Client: The target is a Gp37 family protein from Pasteurella multocida.

Target sequence: MSATLPILNAFKDRLKTRFAEWDVQLMPENIESYFLAHPNGGILISYAGSTFGEPRSTAEITQTRKVHIVLTVLSRDLHNDHGALQLLDDLRLDVTGFVPPSCTKCWLVEEQFDEQQSGVWIYQLVIATQTIQIQQTQGVSTKPQLRNIIVQRTD

Starting minibinder: DERILRALRRLYRRAKRAYRAFKRRARERGDTSEEAARRARGYVRLMMRIQARMIVLQNASPDDVDVEAVEAVIRRLERRLRRLTQ

Here is the predicted structure of the unmutated complex.
Amino acid sequence: MSATLPILNAFKDRLKTRFAEWDVQLMPENIESYFLAHPNGGILISYAGSTFGEPRSTAEITQTRKVHIVLTVLSRDLHNDHGALQLLDDLRLDVTGFVPPSCTKCWLVEEQFDEQQSGVWIYQLVIATQTIQIQQTQGVSTKPQLRNIIVQRTD
Amino acid sequence: DERILRALRRLYRRAKRAYRAFKRRARERGDTSEEAARRARGYVRLMMRIQARMIVLQNASPDDVDVEAVEAVIRRLERRLRRLTQ
Repeated sequence: MSATLPILNAFKDRLKTRFAEWDVQLMPENIESYFLAHPNGGILISYAGSTFGEPRSTAEITQTRKVHIVLTVLSRDLHNDHGALQLLDDLRLDVTGFVPPSCTKCWLVEEQFDEQQSGVWIYQLVIATQTIQIQQTQGVSTKPQLRNIIVQRTD
Repeated sequence: DERILRALRRLYRRAKRAYRAFKRRARERGDTSEEAARRARGYVRLMMRIQARMIVLQNASPDDVDVEAVEAVIRRLERRLRRLTQ
């Protein structure tokens, strides 16, 4: 199964445990509800899209899916033991080889510094993993495959 | 502060529209190349940077907000968006 949200939640759960001194969240849908309350800062997790390989079967379509995750780091310090640079070093080590559900080991794609704003340093780390996209199979029937034609109530 | 937040929101919406347009064109051409994927990631990263800037601004102490510095950041993000859309 190549569902996206379980992959994001696996990153969240792992990073919350390993970086308990940071506020680890999925990127909020409504940023107005997010409060950067933690003294060190936060790690925000986002889905950055996927690429798909060539189909591998005519009977049941199967494709590789390369999944990209962006970690956005908001840090109140830069150079000390609780700052962005130390966190990034630790993040790179922790996520390399991590295995999300139904995925391969993760690997690093790129890291980029944004600028400081209002006392907060912002960095991004892009991570990839791979899974399989598989066509959903239908049940076997001796009747025509028209069961979706049966009118359903819409409310 | 509200004026700057509104400017960031407008920039986010512009970036999102540009991203959707890029993805639509890539889909129409059947472009599954690594180059197209890198460019799509570029749009997503820019959108996340804009959101991060809004979060920081919303959570900053008033004494820590340098309006000129934030306006300069907005201009740099706008330039990045223009480069992505070229």

Consultant: All structures and outcomes here are computed predictions, with no experimental check.

Client: Is this binder improved by glycine in place of Gln51?

Consultant: It appears not; predicted binding is about the same. Gln51, on the binder's second helix, rests against the target's Ile31. Glycine hardly reaches that residue, but the binder's Tyr12 now meets it, which may compensate. The starting design remains the parent, the design each trial builds on.

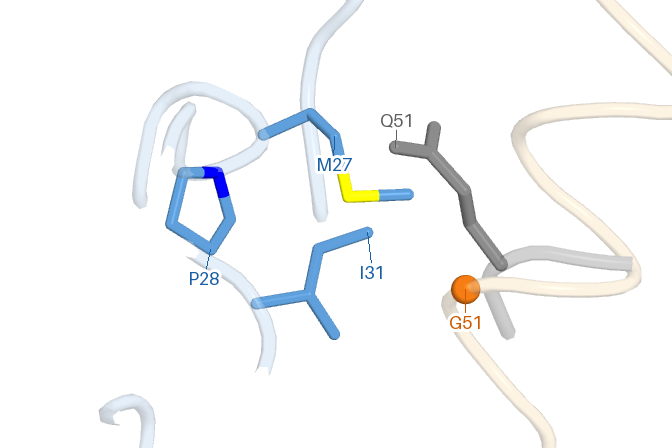
Glycine in place of Gln51, with the old side chain gray, the new residue orange, and target Met27, Pro28 and Ile31 blue. Dashes in these pictures mark polar contacts in a single prediction; the text goes by what most predictions agree on, which may be fewer bonds.

Client: What is the expected effect of glycine in place of Arg41 together with leucine in place of Ala52?

Consultant: They are expected to diminish binding greatly. In the parent's second helix, Arg41 hydrogen-bonds to target His68 and Ala52 sits against target Ile122. The variant cannot be placed reliably on the target. Lost support at 41 or crowding at 52 could be responsible, and neither swap is kept.

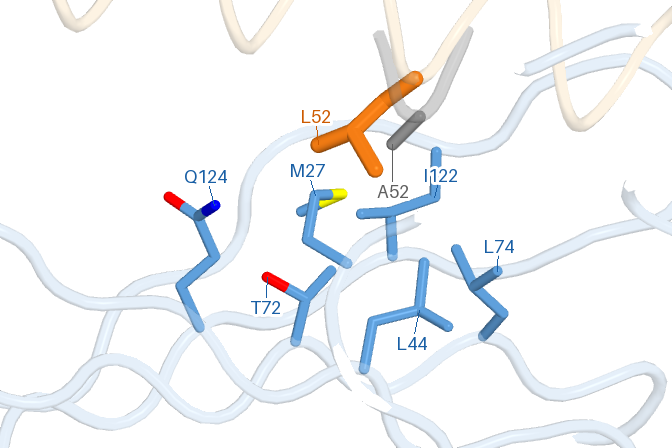
Leucine in place of Ala52, with target Met27, Leu44, Thr72, Leu74, Ile122 and Gln124.

Client: Proline in place of Arg9: keep or toss?

Consultant: Either, since modelled binding hardly moves, so the parent stays. Arg9, on the first helix, forms a salt bridge with target Glu32, while proline makes no lasting contact. This parent seems able to spare that bridge.

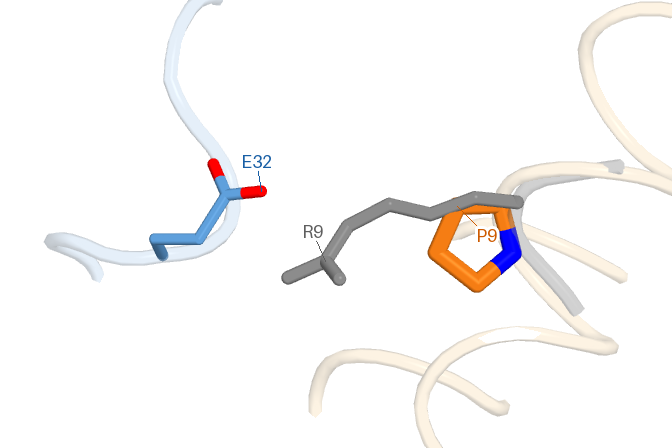
Proline in place of Arg9, with target Glu32.

Client: Does tyrosine in place of Asp64 make this a better binder?

Consultant: No, it is predicted to be no different. Both residues only graze target Ser118 from a binder loop. The binder's Arg45 gains contact with target Gln124 and Val126, without evident benefit, and the parent stands.

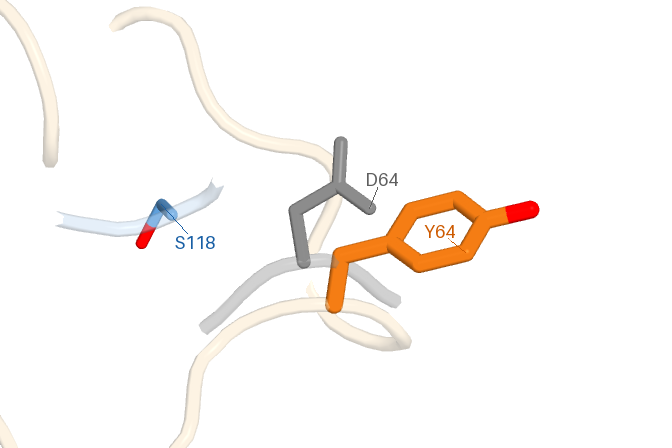
Tyrosine in place of Asp64, with target Ser118.

Client: Is the binder improved by serine in place of Asp64?

Consultant: It appears not; computed binding is level, and the parent stays. Serine also just brushes target Ser118. Acidic, aromatic and small polar residues fare alike, suggesting that this side chain contributes little.

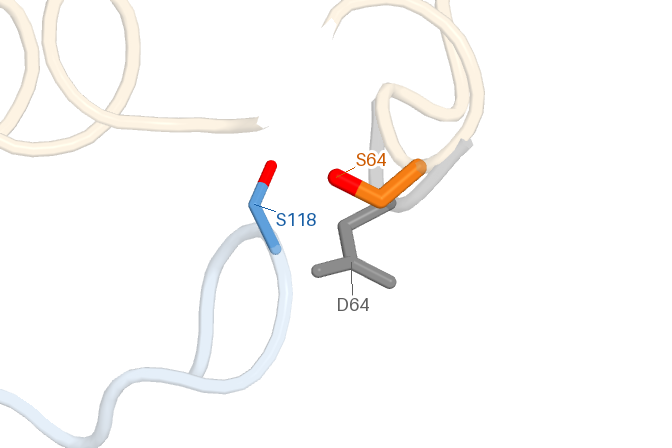
Serine in place of Asp64, with target Ser118.

Client: In short, what should I expect from threonine in place of Arg49?

Consultant: It is expected to enhance binding. Arg49, on the second helix, lies against target Asp114 and Gln124 and forms a salt bridge with the aspartate. Threonine trades those contacts for a hydrogen bond to Gln124. Meanwhile, binder Arg41 pairs with target Glu110, and binder Arg45 settles against target Gln124 and Val126. A shorter, uncharged residue may let the helix fit the target's strands better. This becomes the parent.

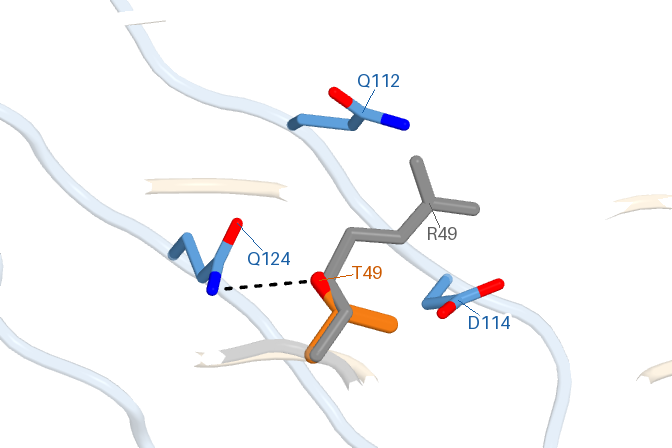
Threonine in place of Arg49, with target Gln112, Asp114 and Gln124.

Client: Lysine in place of Glu34, plus histidine in place of Arg45: keep or toss?

Consultant: Toss; predicted binding is far worse. Both sit on the second helix. Reversing the charge at 34 removes a salt bridge to target Lys66. Histidine still hydrogen-bonds to target Glu110 and Gln112, but lacks arginine's salt bridge to Glu110. Binder Arg41 also loses its hydrogen bond to target His68. The lost charge pairs may outweigh some new packing by binder Met48 and Thr49, though this trial cannot separate the swaps.

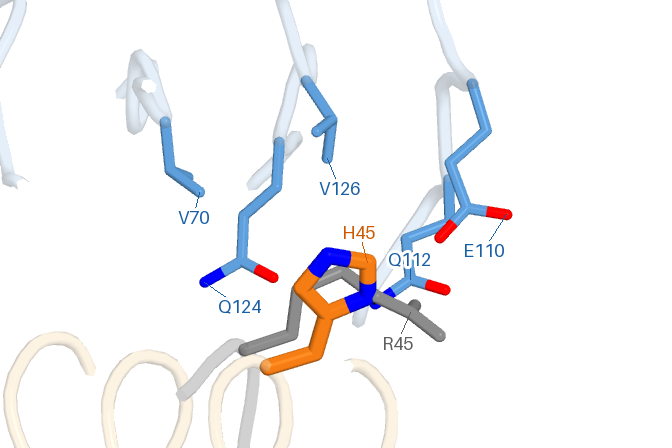
Histidine in place of Arg45, with target Val70, Glu110, Gln112, Gln124 and Val126.

Client: Does threonine in place of Val65 make a better binder?

Consultant: No, a worse one by prediction, so valine stays. Either residue only skims target Ser118 from the binder's loop. Farther away, binder Glu34 loses its salt bridge to target Lys66, but the local contacts do not explain the decline.

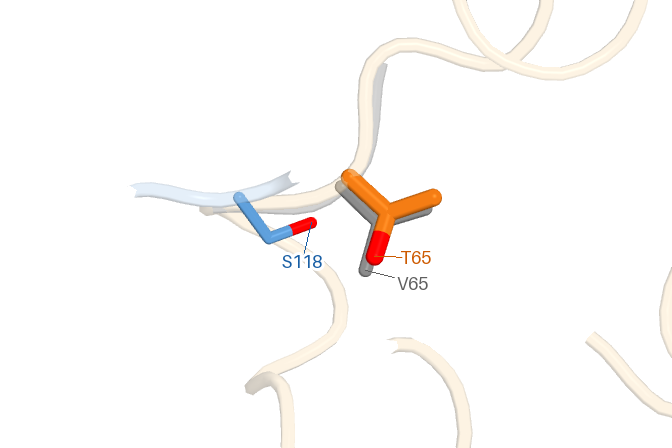
Threonine in place of Val65, with target Ser118.

Client: Is the binder improved by isoleucine in place of Val44?

Consultant: It appears not; modelled binding worsens. Both residues meet target Ala48 from the second helix. With isoleucine, binder Arg41 loses its bridge to target Glu110, and binder Arg45 its packing against target Gln124. The extra bulk may disturb a close fit, and the parent keeps valine.

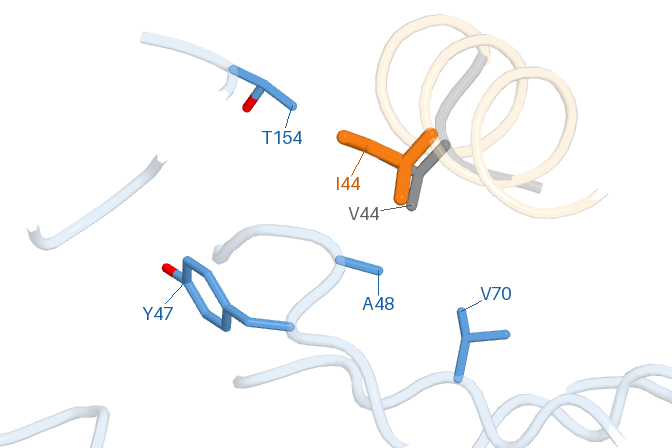
Isoleucine in place of Val44, with target residues including Tyr47, Ala48 and Val70.

Client: What is the expected effect of lysine in place of Arg45 along with methionine in place of Arg53?

Consultant: They are expected to strengthen binding. Lysine preserves the salt bridge to target Glu110 and the hydrogen bond to target Gln112. Farther along the second helix, methionine gives up arginine's salt bridge to target Asp114 and its hydrogen bonds, yet still lies against target Gln117 and Ile122. Binder Thr49 now hydrogen-bonds to Asp114, and binder Val73 reaches target Glu115. Both swaps enter the new parent.

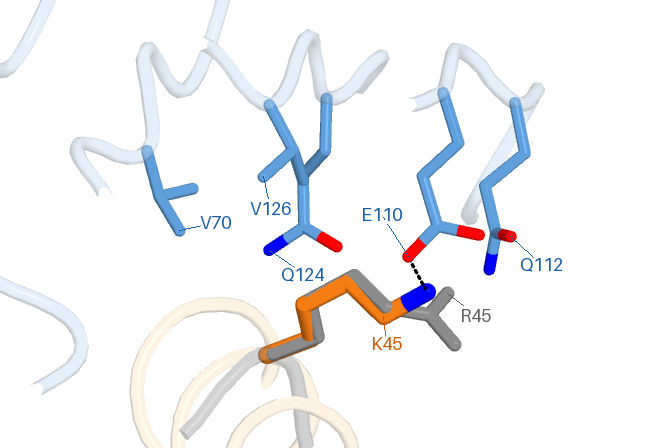
Lysine in place of Arg45, with target Val70, Glu110, Gln112, Gln124 and Val126.

Client: Arginine back in place of Lys45: keep or toss?

Consultant: Either; predicted binding is essentially unaffected, and the parent retains lysine. Arginine touches more of the target, including Val126, but both residues pair with target Glu110. This points to Met53 as the source of the previous gain, perhaps because a nonpolar chain suits the surface around target Ile122.

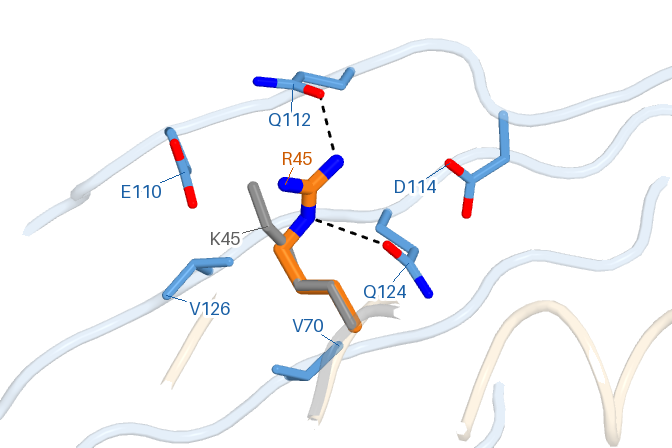
Arginine in place of Lys45, with target Val70, Glu110, Gln112, Asp114, Gln124 and Val126.

Client: Does glycine in place of Arg41, with methionine in place of Asn59, make a better binder?

Consultant: No, it is predicted to be much worse, and both are dropped. Glycine loses hold of target His68. Asn59, late in the second helix, nestles against target Phe35 and Leu36 and hydrogen-bonds to the Leu36 backbone. Methionine's side chain cannot donate that bond and scarcely reaches the loop. Binder Met53 and Asp64 also lose their links to target Ile122 and Ser118, respectively. The helix may be loosened at two distant points, with each swap's share unknown.

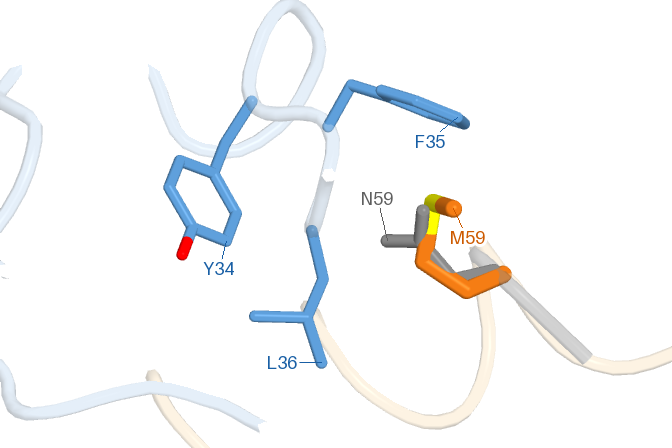
Methionine in place of Asn59, with target Tyr34, Phe35 and Leu36.

Client: Is the binder improved by phenylalanine in place of Arg9?

Consultant: It appears not; computed binding weakens, so arginine stays. The salt bridge to target Glu32 disappears, as does the hydrogen bond from binder Gln58 to the backbone of target Ile31. Proline loses the same bridge harmlessly in an earlier parent, so that loss alone is an incomplete explanation.

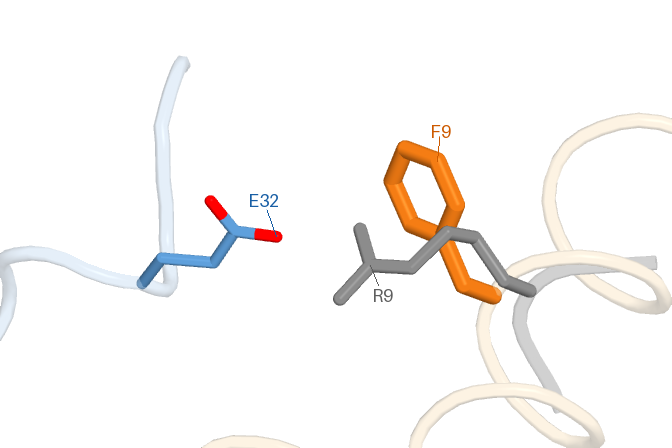
Phenylalanine in place of Arg9, with target Glu32.

Client: For my report, what is expected from methionine in place of Arg41 and serine in place of Gln58?

Consultant: They are expected to have no real effect on binding, and the parent stands. Methionine loses the hydrogen bond to target His68 but lies against it and target Ala48 and Val126. Serine, on the same helix, exchanges the bond to target Ile31's backbone for contact with target Glu32. Added packing, including some by binder Met48 and Val56, may offset the lost hydrogen bonds.

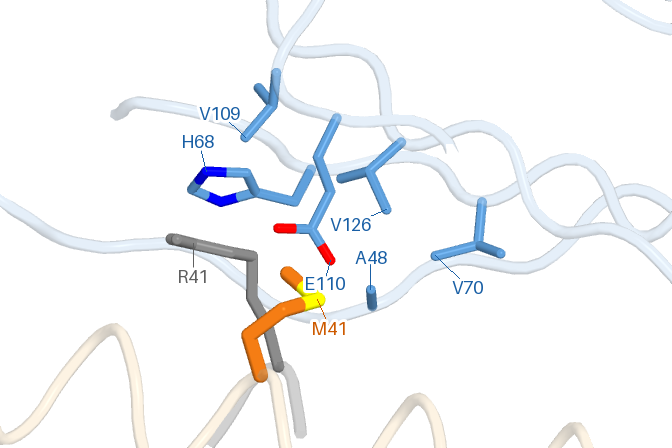
Methionine in place of Arg41, with target Ala48, His68, Val70, Val109, Glu110 and Val126.

Client: Isoleucine in place of Arg9, plus leucine in place of Arg80: keep or toss?

Consultant: Toss; modelled binding falls sharply. Arg9 pairs with target Glu32, and Arg80, on the third helix, with target Asp114. Neither nonpolar replacement holds a stable contact. Binder Lys45 and Thr49 also lose hydrogen bonds to target Gln112 and Asp114, respectively. Leaving both acidic sites without their partners may cost more than new packing elsewhere returns, but neither swap is tested alone.

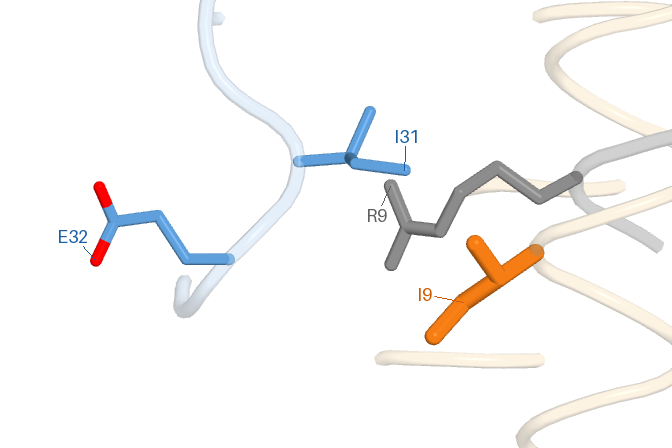
Isoleucine in place of Arg9, with target Ile31 and Glu32.

Client: Does leucine in place of Thr49 make a better binder?

Consultant: Yes, it is predicted to. Threonine hydrogen-bonds to target Asp114 and Gln124. Leucine forgoes those bonds and fits against target Asp114, Glu115 and Ile122, while binder Leu57 gains contact with target Gln117. Taken with arginine and threonine, this suggests that uncharged packing matters more here than polar bonds. Leucine joins the parent.

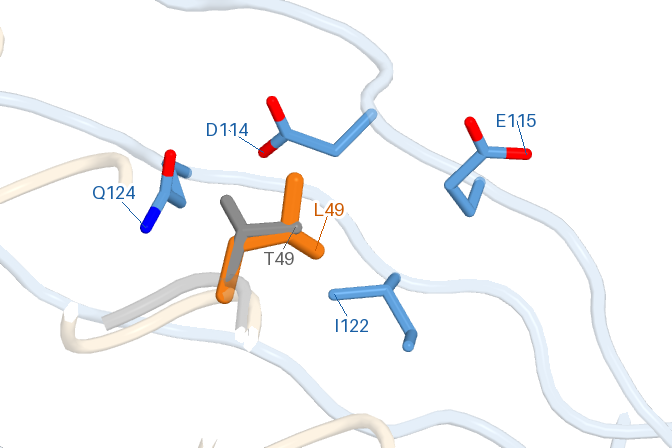
Leucine in place of Thr49, with target Asp114, Glu115, Ile122 and Gln124.

Client: Is the binder improved by tyrosine in place of Val56?

Consultant: It appears not; predicted binding worsens. Valine, on the second helix, sits against target Gln117 and Val120. Tyrosine keeps Val120 and reaches target Leu74, but leaves Gln117. Binder Met53 and Leu57 also part from Gln117, and the backbone of binder Asp64 loses its hydrogen bond to target Ser118. The large ring may push this region apart, and valine stays.

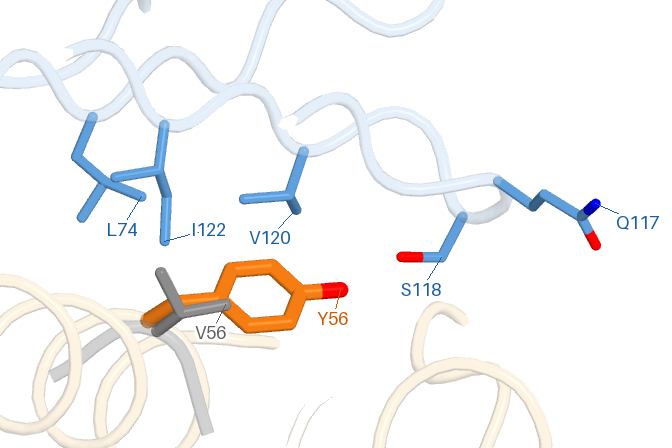
Tyrosine in place of Val56, with target Leu74, Gln117, Ser118, Val120 and Ile122.

Client: Which design comes out best overall?

Consultant: The one with lysine in place of Arg45, leucine in place of Arg49 and methionine in place of Arg53. It is predicted to bind far better than the start, with a confidently modelled interface.

Its sequence is: DERILRALRRLYRRAKRAYRAFKRRARERGDTSEEAARRARGYVKLMMLIQAMMIVLQNASPDDVDVEAVEAVIRRLERRLRRLTQ

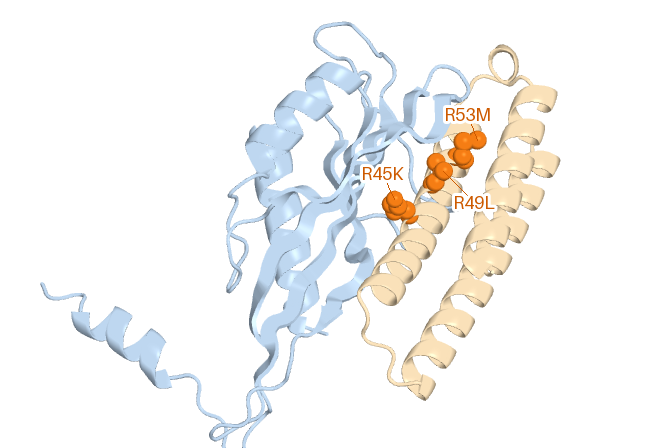
The whole final complex, with the target pale blue, the binder pale orange and the side chains that differ from the start as orange spheres.

Client: What does this target want from a binder?

Consultant: The predictions favor an interface carried by the binder's second helix, with nonpolar side chains, Leu49 and Met53, against target Ile122. They favor a positive charge at binder position 45, either lysine or arginine, facing target Glu110. At 44 and 56, compact valines fare better than the larger residues tried. Position 41 seems to need a long side chain reaching target His68, since methionine is tolerated and both glycine variants fare badly, although each includes another swap.

Around that core, the predictions favor keeping the binder's Glu34 opposite target Lys66, Arg80 opposite target Asp114, Asn59 at the backbone of target Leu36, and the small Ala52, though all of that evidence comes from paired swaps. Binder positions 51 and 64 tolerate the changes tried. The things to avoid are extra bulk at 44 and 56, threonine at 65, phenylalanine at 9, and stripping away several outlying salt bridges at once.